User: The target is an acyl carrier protein from Streptomyces: MAAVASEDEGVPLTEAEEELVQRAWDLIAAALERDPKDLALENRLVEDLGCDDVALANISSALEMELDVDGVYEDIEDWETVDDVLESVLYYAEADDSDADTPTTA
The starting binder is an antibody Fv: VH: EVQLVESGGGLVQPGGSLRLSCAASGFTLSDYWMHWVRQAPGKGLEWVASIDPEDGSTSYADSVKGRFTISADTSKNTAYLQMNSLRAEDTAVYYCARDRDPNSYFIAAFAYWGQGTLVTVSS VL: DIQMTQSPSSLSASVGDRVTITCRASQSIFYFLAWYQQKPGKAPKLLIYSAAKLQSGVPSRFSGSRSGTDFTLTISSLQPEDFATYYCQQNQGTYSPITFGQGTKVEIK

Predicted complex (target, then binder):
Amino acid sequence: MAAVASEDEGVPLTEAEEELVQRAWDLIAAALERDPKDLALENRLVEDLGCDDVALANISSALEMELDVDGVYEDIEDWETVDDVLESVLYYAEADDSDADTPTTA
Amino acid sequence: EVQLVESGGGLVQPGGSLRLSCAASGFTLSDYWMHWVRQAPGKGLEWVASIDPEDGSTSYADSVKGRFTISADTSKNTAYLQMNSLRAEDTAVYYCARDRDPNSYFIAAFAYWGQGTLVTVSS
Amino acid sequence: DIQMTQSPSSLSASVGDRVTITCRASQSIFYFLAWYQQKPGKAPKLLIYSAAKLQSGVPSRFSGSRSGTDFTLTISSLQPEDFATYYCQQNQGTYSPITFGQGTKVEIK
């Protein structure tokens, strides 16, 4: 049961978080066999990009494996748009780094 | 050291054509998306068109689709805006701009701007 | 198709004042928002990118923040050189239209 990280915060994304966002964008596109240039934050995963349950599971699996981020799968039911997927990645990346005493691990 | 210099503005009658140039120096044009942004006198900023000079991908505002063509010549390190079927509402200062970061597909933050070239469309 | 509603359209302030300018996006734009300053007769200057990251060379009195679809530019202590017009700008992806707010003119009181 995850909350979307940083959506109500004034802090900037770290360099590591910016890299994660770029990599996540590329992984979403790759999982859907689409060019990254064809994605937009507003694209609805089901209605615009044609995702079914298998596609959503594949996206979550690719993100967790390639970005070394646990827990993204928990948010699939809440995903409507590409933006929602990116918010999930940021949230669980921060959760995975919680052992350090700094809020940003970058 | 990064510099963008627009040229080609001027006075033109409605229905006419004009070609703007954006000469770039201090960076390799094909590494960055390039943009044209215009500003009518006393008005705000309006995005017009974008190009990735590496592969020729383009995007246009609805207000100019079918009339304007953005292009790039990487051998001259120059971007262009061909403007056809000009209308009075196209009167503006036209800026070229470059993204802050190379080859980003979803972040448009215009860190470098030219000083602009004025296009006046009037009878 | 995203509307960026910028407020206020203008404001008057004194040197030393804290100034806040707001942009509201009609739908989520993640962190993909930039702020620009423009002085008369000059090209815009990038201040803030990715909602809250300060561009190199921009004074630290400028800051940006995000709360959902509401974005704020703050000038903590207004200086004489800060009297200008400010614009927000968003995009959603490569082929989505780029949209600017209508601008906020900051004038001396």
Where do they meet?

Model: The site spans helices and loops around the target's Trp25, Lys37, Leu41 and Leu90, with many acidic residues nearby. Binder residues are marked HC or LC for heavy or light chain, unmarked residues are the target's, and numbering runs sequentially along each chain. All structures and outcomes here are computed predictions, not measurements. Each mutant is built on and compared with the reference, the best design so far.

User: What happens with LC glycine 93 to glutamine?

Model: The mutant is inferior by the score. LC Gly93, in CDR-L3, grazes Leu39 and Ala40, while glutamine finds no stable partner. Neighbouring LC Gln92 loses its hydrogen bonds to the Leu41 and Glu42 backbone, suggesting that the loop needs glycine's small size or flexibility.

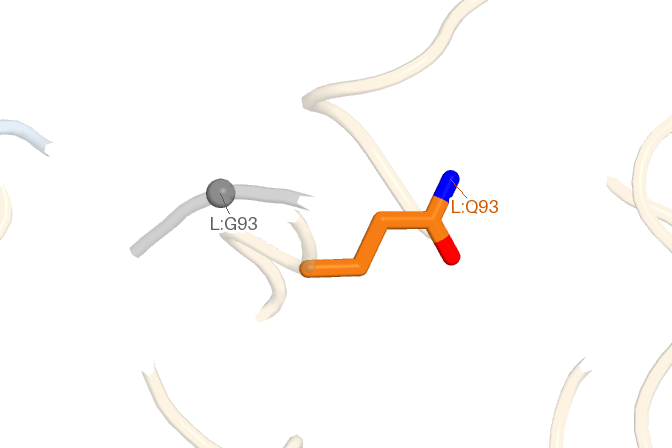
LC glycine 93 to glutamine, with the old binder overlaid on the new pose, old side chain gray, new orange, and no target residue (blue in close-ups) near enough to draw. Throughout, dashed lines are the polar contacts of just the one model drawn; some don't hold up in repeat predictions, and the text doesn't count them.

User: How about HC serine 57 to threonine, with LC serine 28 to leucine, serine 50 to tyrosine and glutamine 92 to glycine?

Model: Binding is far less likely, by the model. With no reliable pose, the new contacts are unknown. Leucine cannot keep LC Ser28's hydrogen bond to Asp83, and glycine removes the LC Gln92 side chain from beside Leu41 and Glu42. The other two serines only brush the target.

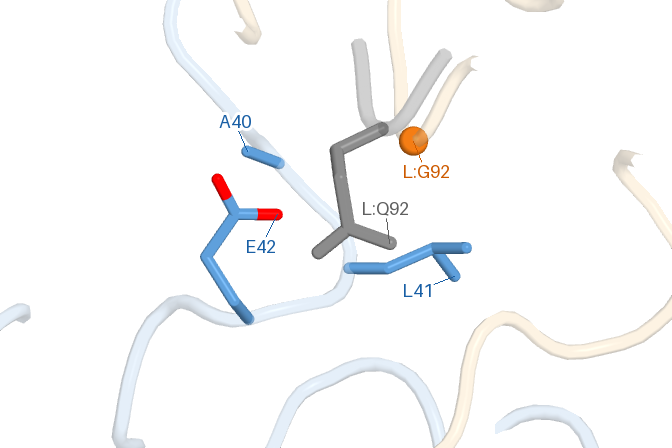
LC glycine replacing glutamine 92, with Ala40, Leu41 and Glu42.

User: And LC glutamine 27 to leucine, serine 28 to tyrosine, phenylalanine 32 to arginine and tyrosine 95 to phenylalanine?

Model: This set is far inferior by the score, and its pose is uncertain. LC Phe32 rests against Trp25 and Leu41, a greasy surface that probably suits arginine poorly. The Asp83 bond and LC Tyr95's contact with Lys37 are also at stake, so the cause stays open.

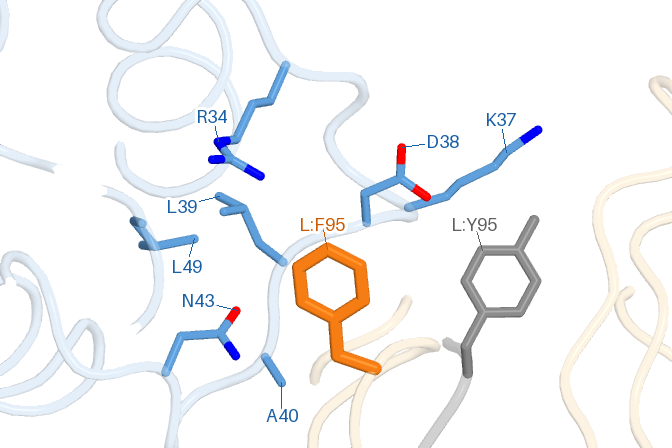
LC tyrosine 95 to phenylalanine, near Lys37, Asp38 and Leu39.

User: What of HC tyrosine 105 to glycine, with LC phenylalanine 30 to tyrosine, glycine 93 to aspartate and threonine 94 to valine?

Model: The model makes this mutant much less likely to bind, and cannot place it reliably. Glycine strips away HC Tyr105's CDR-H3 ring, which lies against Trp25, Pro36 and Lys37, and its hydrogen bond to Asp26. The LC substitutions also alter contact positions, so none can be singled out.

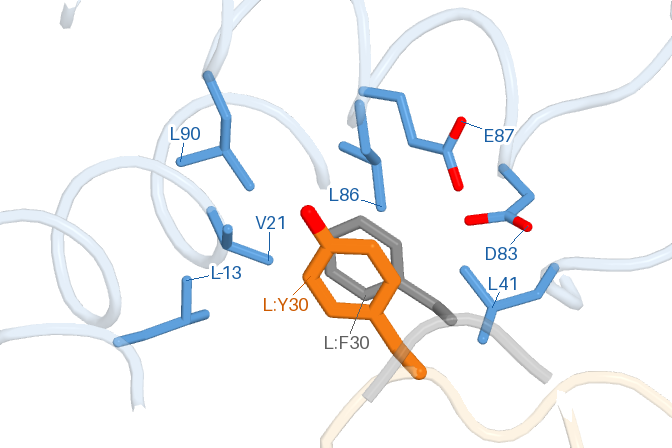
LC phenylalanine 30 to tyrosine, among Val21, Leu41, Leu86 and Leu90.

User: Suppose HC tryptophan 33 goes to glutamate and serine 104 to leucine, with LC lysine 53 to tyrosine and serine 96 to threonine?

Model: By the score, that is far inferior, with no trustworthy pose. HC Trp33 flanks Lys37, and LC Lys53 forms a salt bridge with Glu18. Losing that ring and that charge may both matter, whereas the two serines make little or no contact.

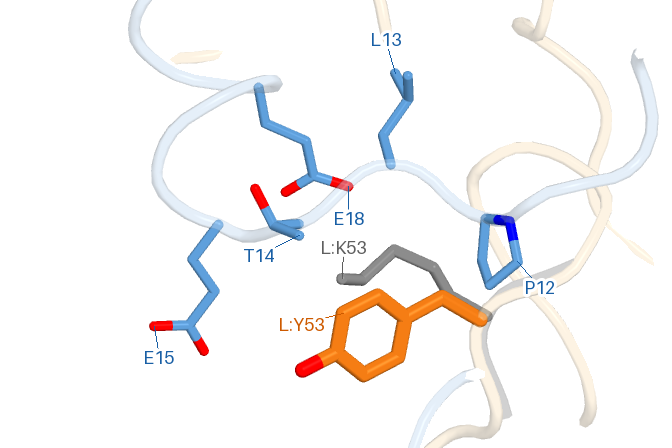
LC lysine 53 to tyrosine, near Leu13, Glu15 and Glu18.

User: What does LC phenylalanine 30 to tyrosine do alone?

Model: It makes binding far less likely, by the model, and leaves no dependable pose. In CDR-L1, LC Phe30 nestles among Val21, Leu41, Leu86, Glu87 and Leu90. Tyrosine adds only a hydroxyl, so this mostly hydrophobic pocket probably lacks room or a polar partner for it.

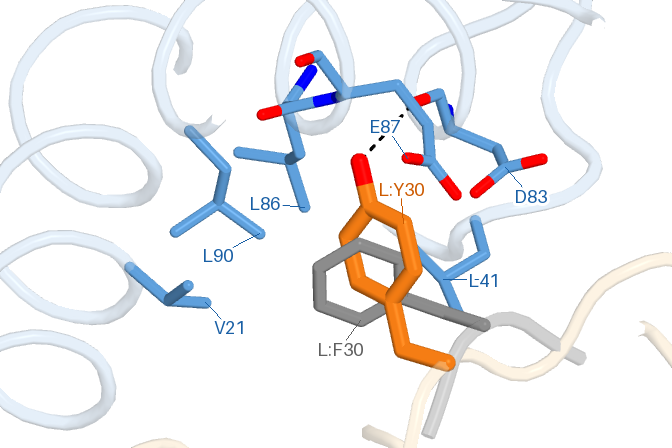
LC phenylalanine 30 to tyrosine, with Val21, Leu41, Leu86, Glu87 and Leu90.

User: And HC aspartate 52 to glutamate, with LC phenylalanine 30 to histidine, tyrosine 31 to serine and phenylalanine 32 to methionine?

Model: The result is far inferior by the score, and the pose is unresolved. Three consecutive aromatic residues change, including LC Tyr31 against Leu13 and Leu90. Weaker hydrophobic packing is a plausible cause, though lengthening HC Asp52 could also upset its salt bridge with Lys37.

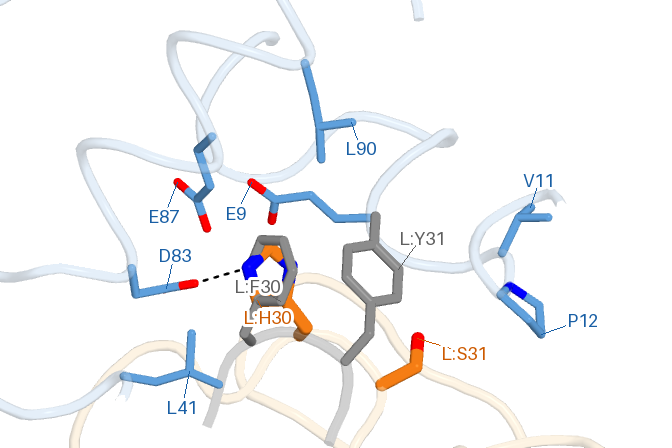
LC phenylalanine 30 to histidine and tyrosine 31 to serine, near Pro12, Leu41 and Leu90.

User: How does HC glutamate 54 to aspartate fare with LC lysine 53 to leucine?

Model: The pair is superior by the score and becomes the reference. Neither acid at HC 54 has a steady contact. In CDR-L2, leucine trades lysine's bonds to the Leu13 backbone and Glu18 for packing against Thr14, Glu15 and Glu18. Glu18 gains a salt bridge with HC Arg100, a hydrogen bond with LC Ser50 and contact with LC Tyr49, while HC Tyr105 leaves Trp25. The new partners may compensate, but neither substitution is isolated.

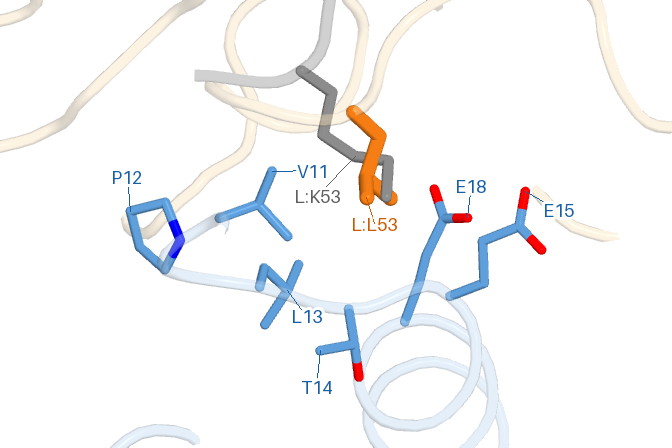
LC lysine 53 to leucine, beside Thr14, Glu15 and Glu18.

User: What about HC serine 57 to glutamate, tyrosine 105 to threonine and phenylalanine 106 to leucine, with LC glutamine 92 to tryptophan?

Model: This mutant is much less likely to bind, by the model. HC Glu57 turns a hydrogen bond with Lys37 into a salt bridge, but sits near the like-charged Asp35. HC Thr105 leaves Lys37 for Gln22 and Pro36, and HC Leu106 adds Val21. LC Trp92 reaches Trp25 but loses the hydrogen bonds to Leu41 and Glu42, while LC Phe32 parts from Trp25 and LC Tyr31 from Leu90. The bulky tryptophan may be displacing its neighbours.

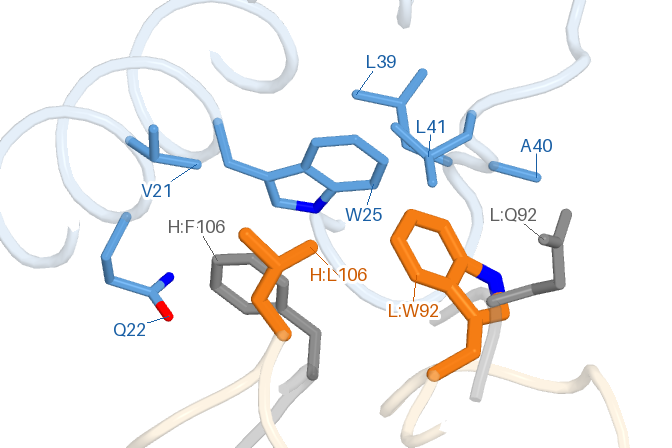
LC glutamine 92 to tryptophan and HC phenylalanine 106 to leucine, with the old binder overlaid on the new pose, near Val21, Trp25 and Leu41.

User: And HC phenylalanine 106 to proline, with LC leucine 53 to lysine, glutamine 92 to threonine and threonine 94 to serine?

Model: By the model, binding is more likely, and all four enter the reference. LC Thr92 keeps the backbone bond to Leu41 and hydrogen-bonds to Glu42, which gains LC Ser96 as a partner but loses LC Gln27. HC Pro106 keeps Trp25 but not Gln22, and LC Ser94 stays against Lys37. The restored LC Lys53 regains the Leu13 backbone, while Glu18 loses HC Arg100 and LC Tyr49. The credit cannot be divided.

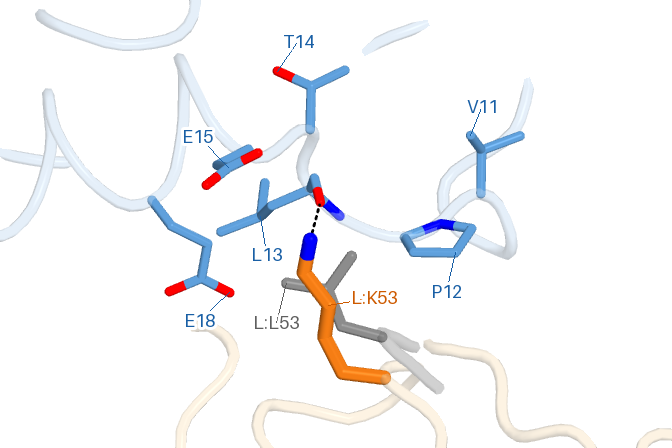
LC leucine 53 to lysine, with Pro12, Leu13 and Glu18.

User: How about HC asparagine 103 to histidine with LC threonine 92 to valine?

Model: That is far inferior by the score, without a credible pose. HC Asn103 merely skims Gln22. Valine has threonine's shape but no hydroxyl to offer Glu42, making it the likelier cause, though histidine is not excluded.

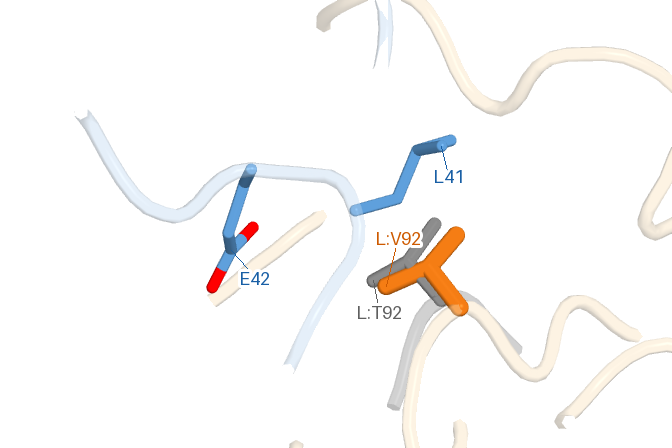
LC threonine 92 to valine, beside Leu41 and Glu42.

User: What does LC serine 94 to phenylalanine do?

Model: It makes the mutant more likely to bind, by the model, and is carried forward. Both residues touch Lys37, and HC Ser57 now presses against it too. The ring probably covers the lysine's hydrocarbon stem better.

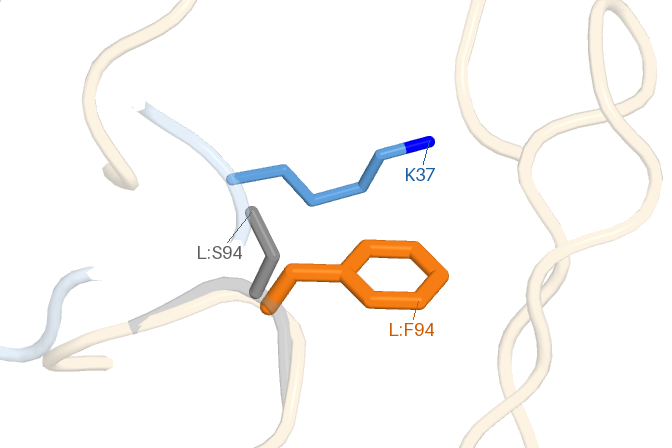
LC serine 94 to phenylalanine, with Lys37.

User: And HC asparagine 103 to arginine with serine 104 to proline?

Model: The score is about level, so the reference stays. Arginine only skims Gln22, as asparagine does, and position 104 still lacks a steady contact. LC Lys53 gains a salt bridge with Glu15, to no evident benefit.

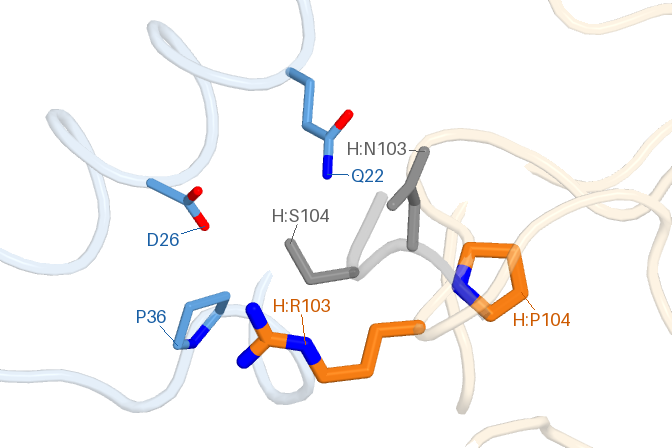
HC asparagine 103 to arginine and serine 104 to proline, near Gln22, Asp26 and Pro36.

User: What about HC asparagine 103 to arginine alone?

Model: Binding is about equally likely, by the model, and the reference stands. Arginine holds no stable contact, and the Glu15 bridge reappears. This part of CDR-H3 seems peripheral.

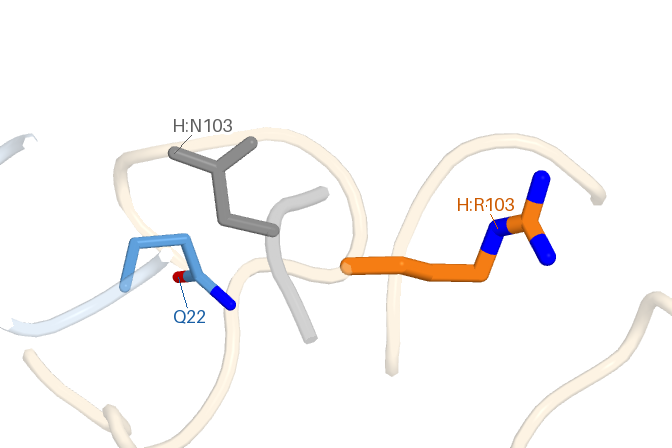
HC asparagine 103 to arginine, with Gln22.

User: And LC threonine 92 to arginine?

Model: By the score, it is far inferior. Arginine keeps the Leu41 backbone bond and packing, and swaps the Glu42 hydrogen bond for a salt bridge. These contacts do not explain the drop.

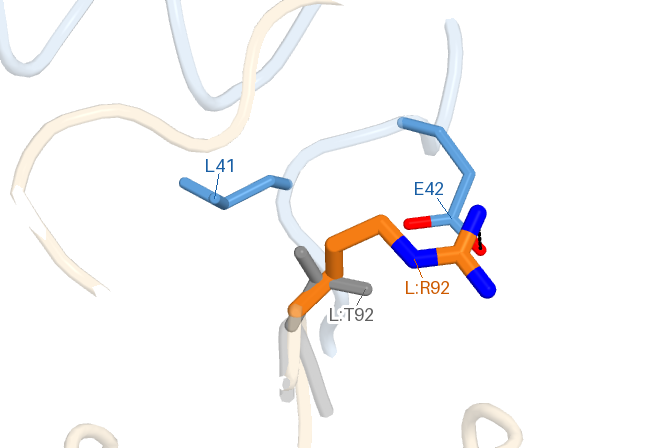
LC threonine 92 to arginine, beside Leu41 and Glu42.

User: Which design comes out best?

Model: The one carrying HC Asp54 and Pro106 with LC Thr92 and Phe94. It is far superior to the start by the score, with a confidently predicted interface: VH: EVQLVESGGGLVQPGGSLRLSCAASGFTLSDYWMHWVRQAPGKGLEWVASIDPDDGSTSYADSVKGRFTISADTSKNTAYLQMNSLRAEDTAVYYCARDRDPNSYPIAAFAYWGQGTLVTVSS VL: DIQMTQSPSSLSASVGDRVTITCRASQSIFYFLAWYQQKPGKAPKLLIYSAAKLQSGVPSRFSGSRSGTDFTLTISSLQPEDFATYYCQQNTGFYSPITFGQGTKVEIK

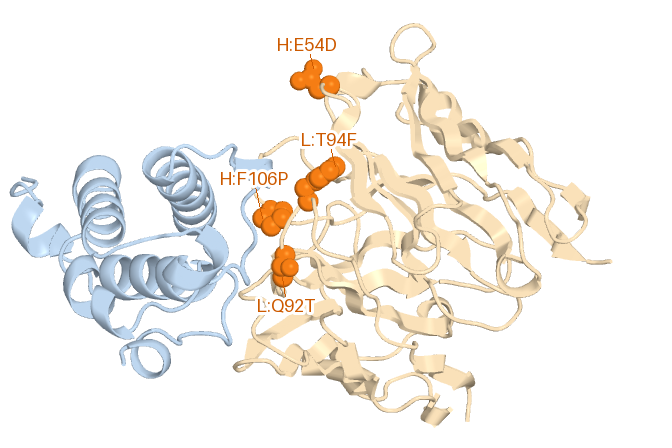
The final complex, target pale blue and binder pale orange, with side chains that differ from the start as orange spheres.

User: What does this target want from a binder?

Model: The predictions favor phenylalanine at LC 30 in the pocket by Val21, Leu41, Leu86 and Leu90, with aromatic LC Tyr31 and Phe32 alongside. HC Tyr105 and Pro106 help cover Trp25. Lys37 is best surrounded by rings, HC Trp33 and LC Phe94 and Tyr95, with HC Asp52 and Asp55 meeting its charge. At LC 92, an uncharged polar residue that bonds to Leu41 and Glu42 is favored, followed by glycine.

The predictions disfavor tyrosine at LC 30, arginine at LC 92 and glutamine at LC 93. Evidence against replacing the other contact rings with small or charged residues comes only from combined substitutions. Although the target is acidic, an extra salt bridge does not by itself improve predicted binding.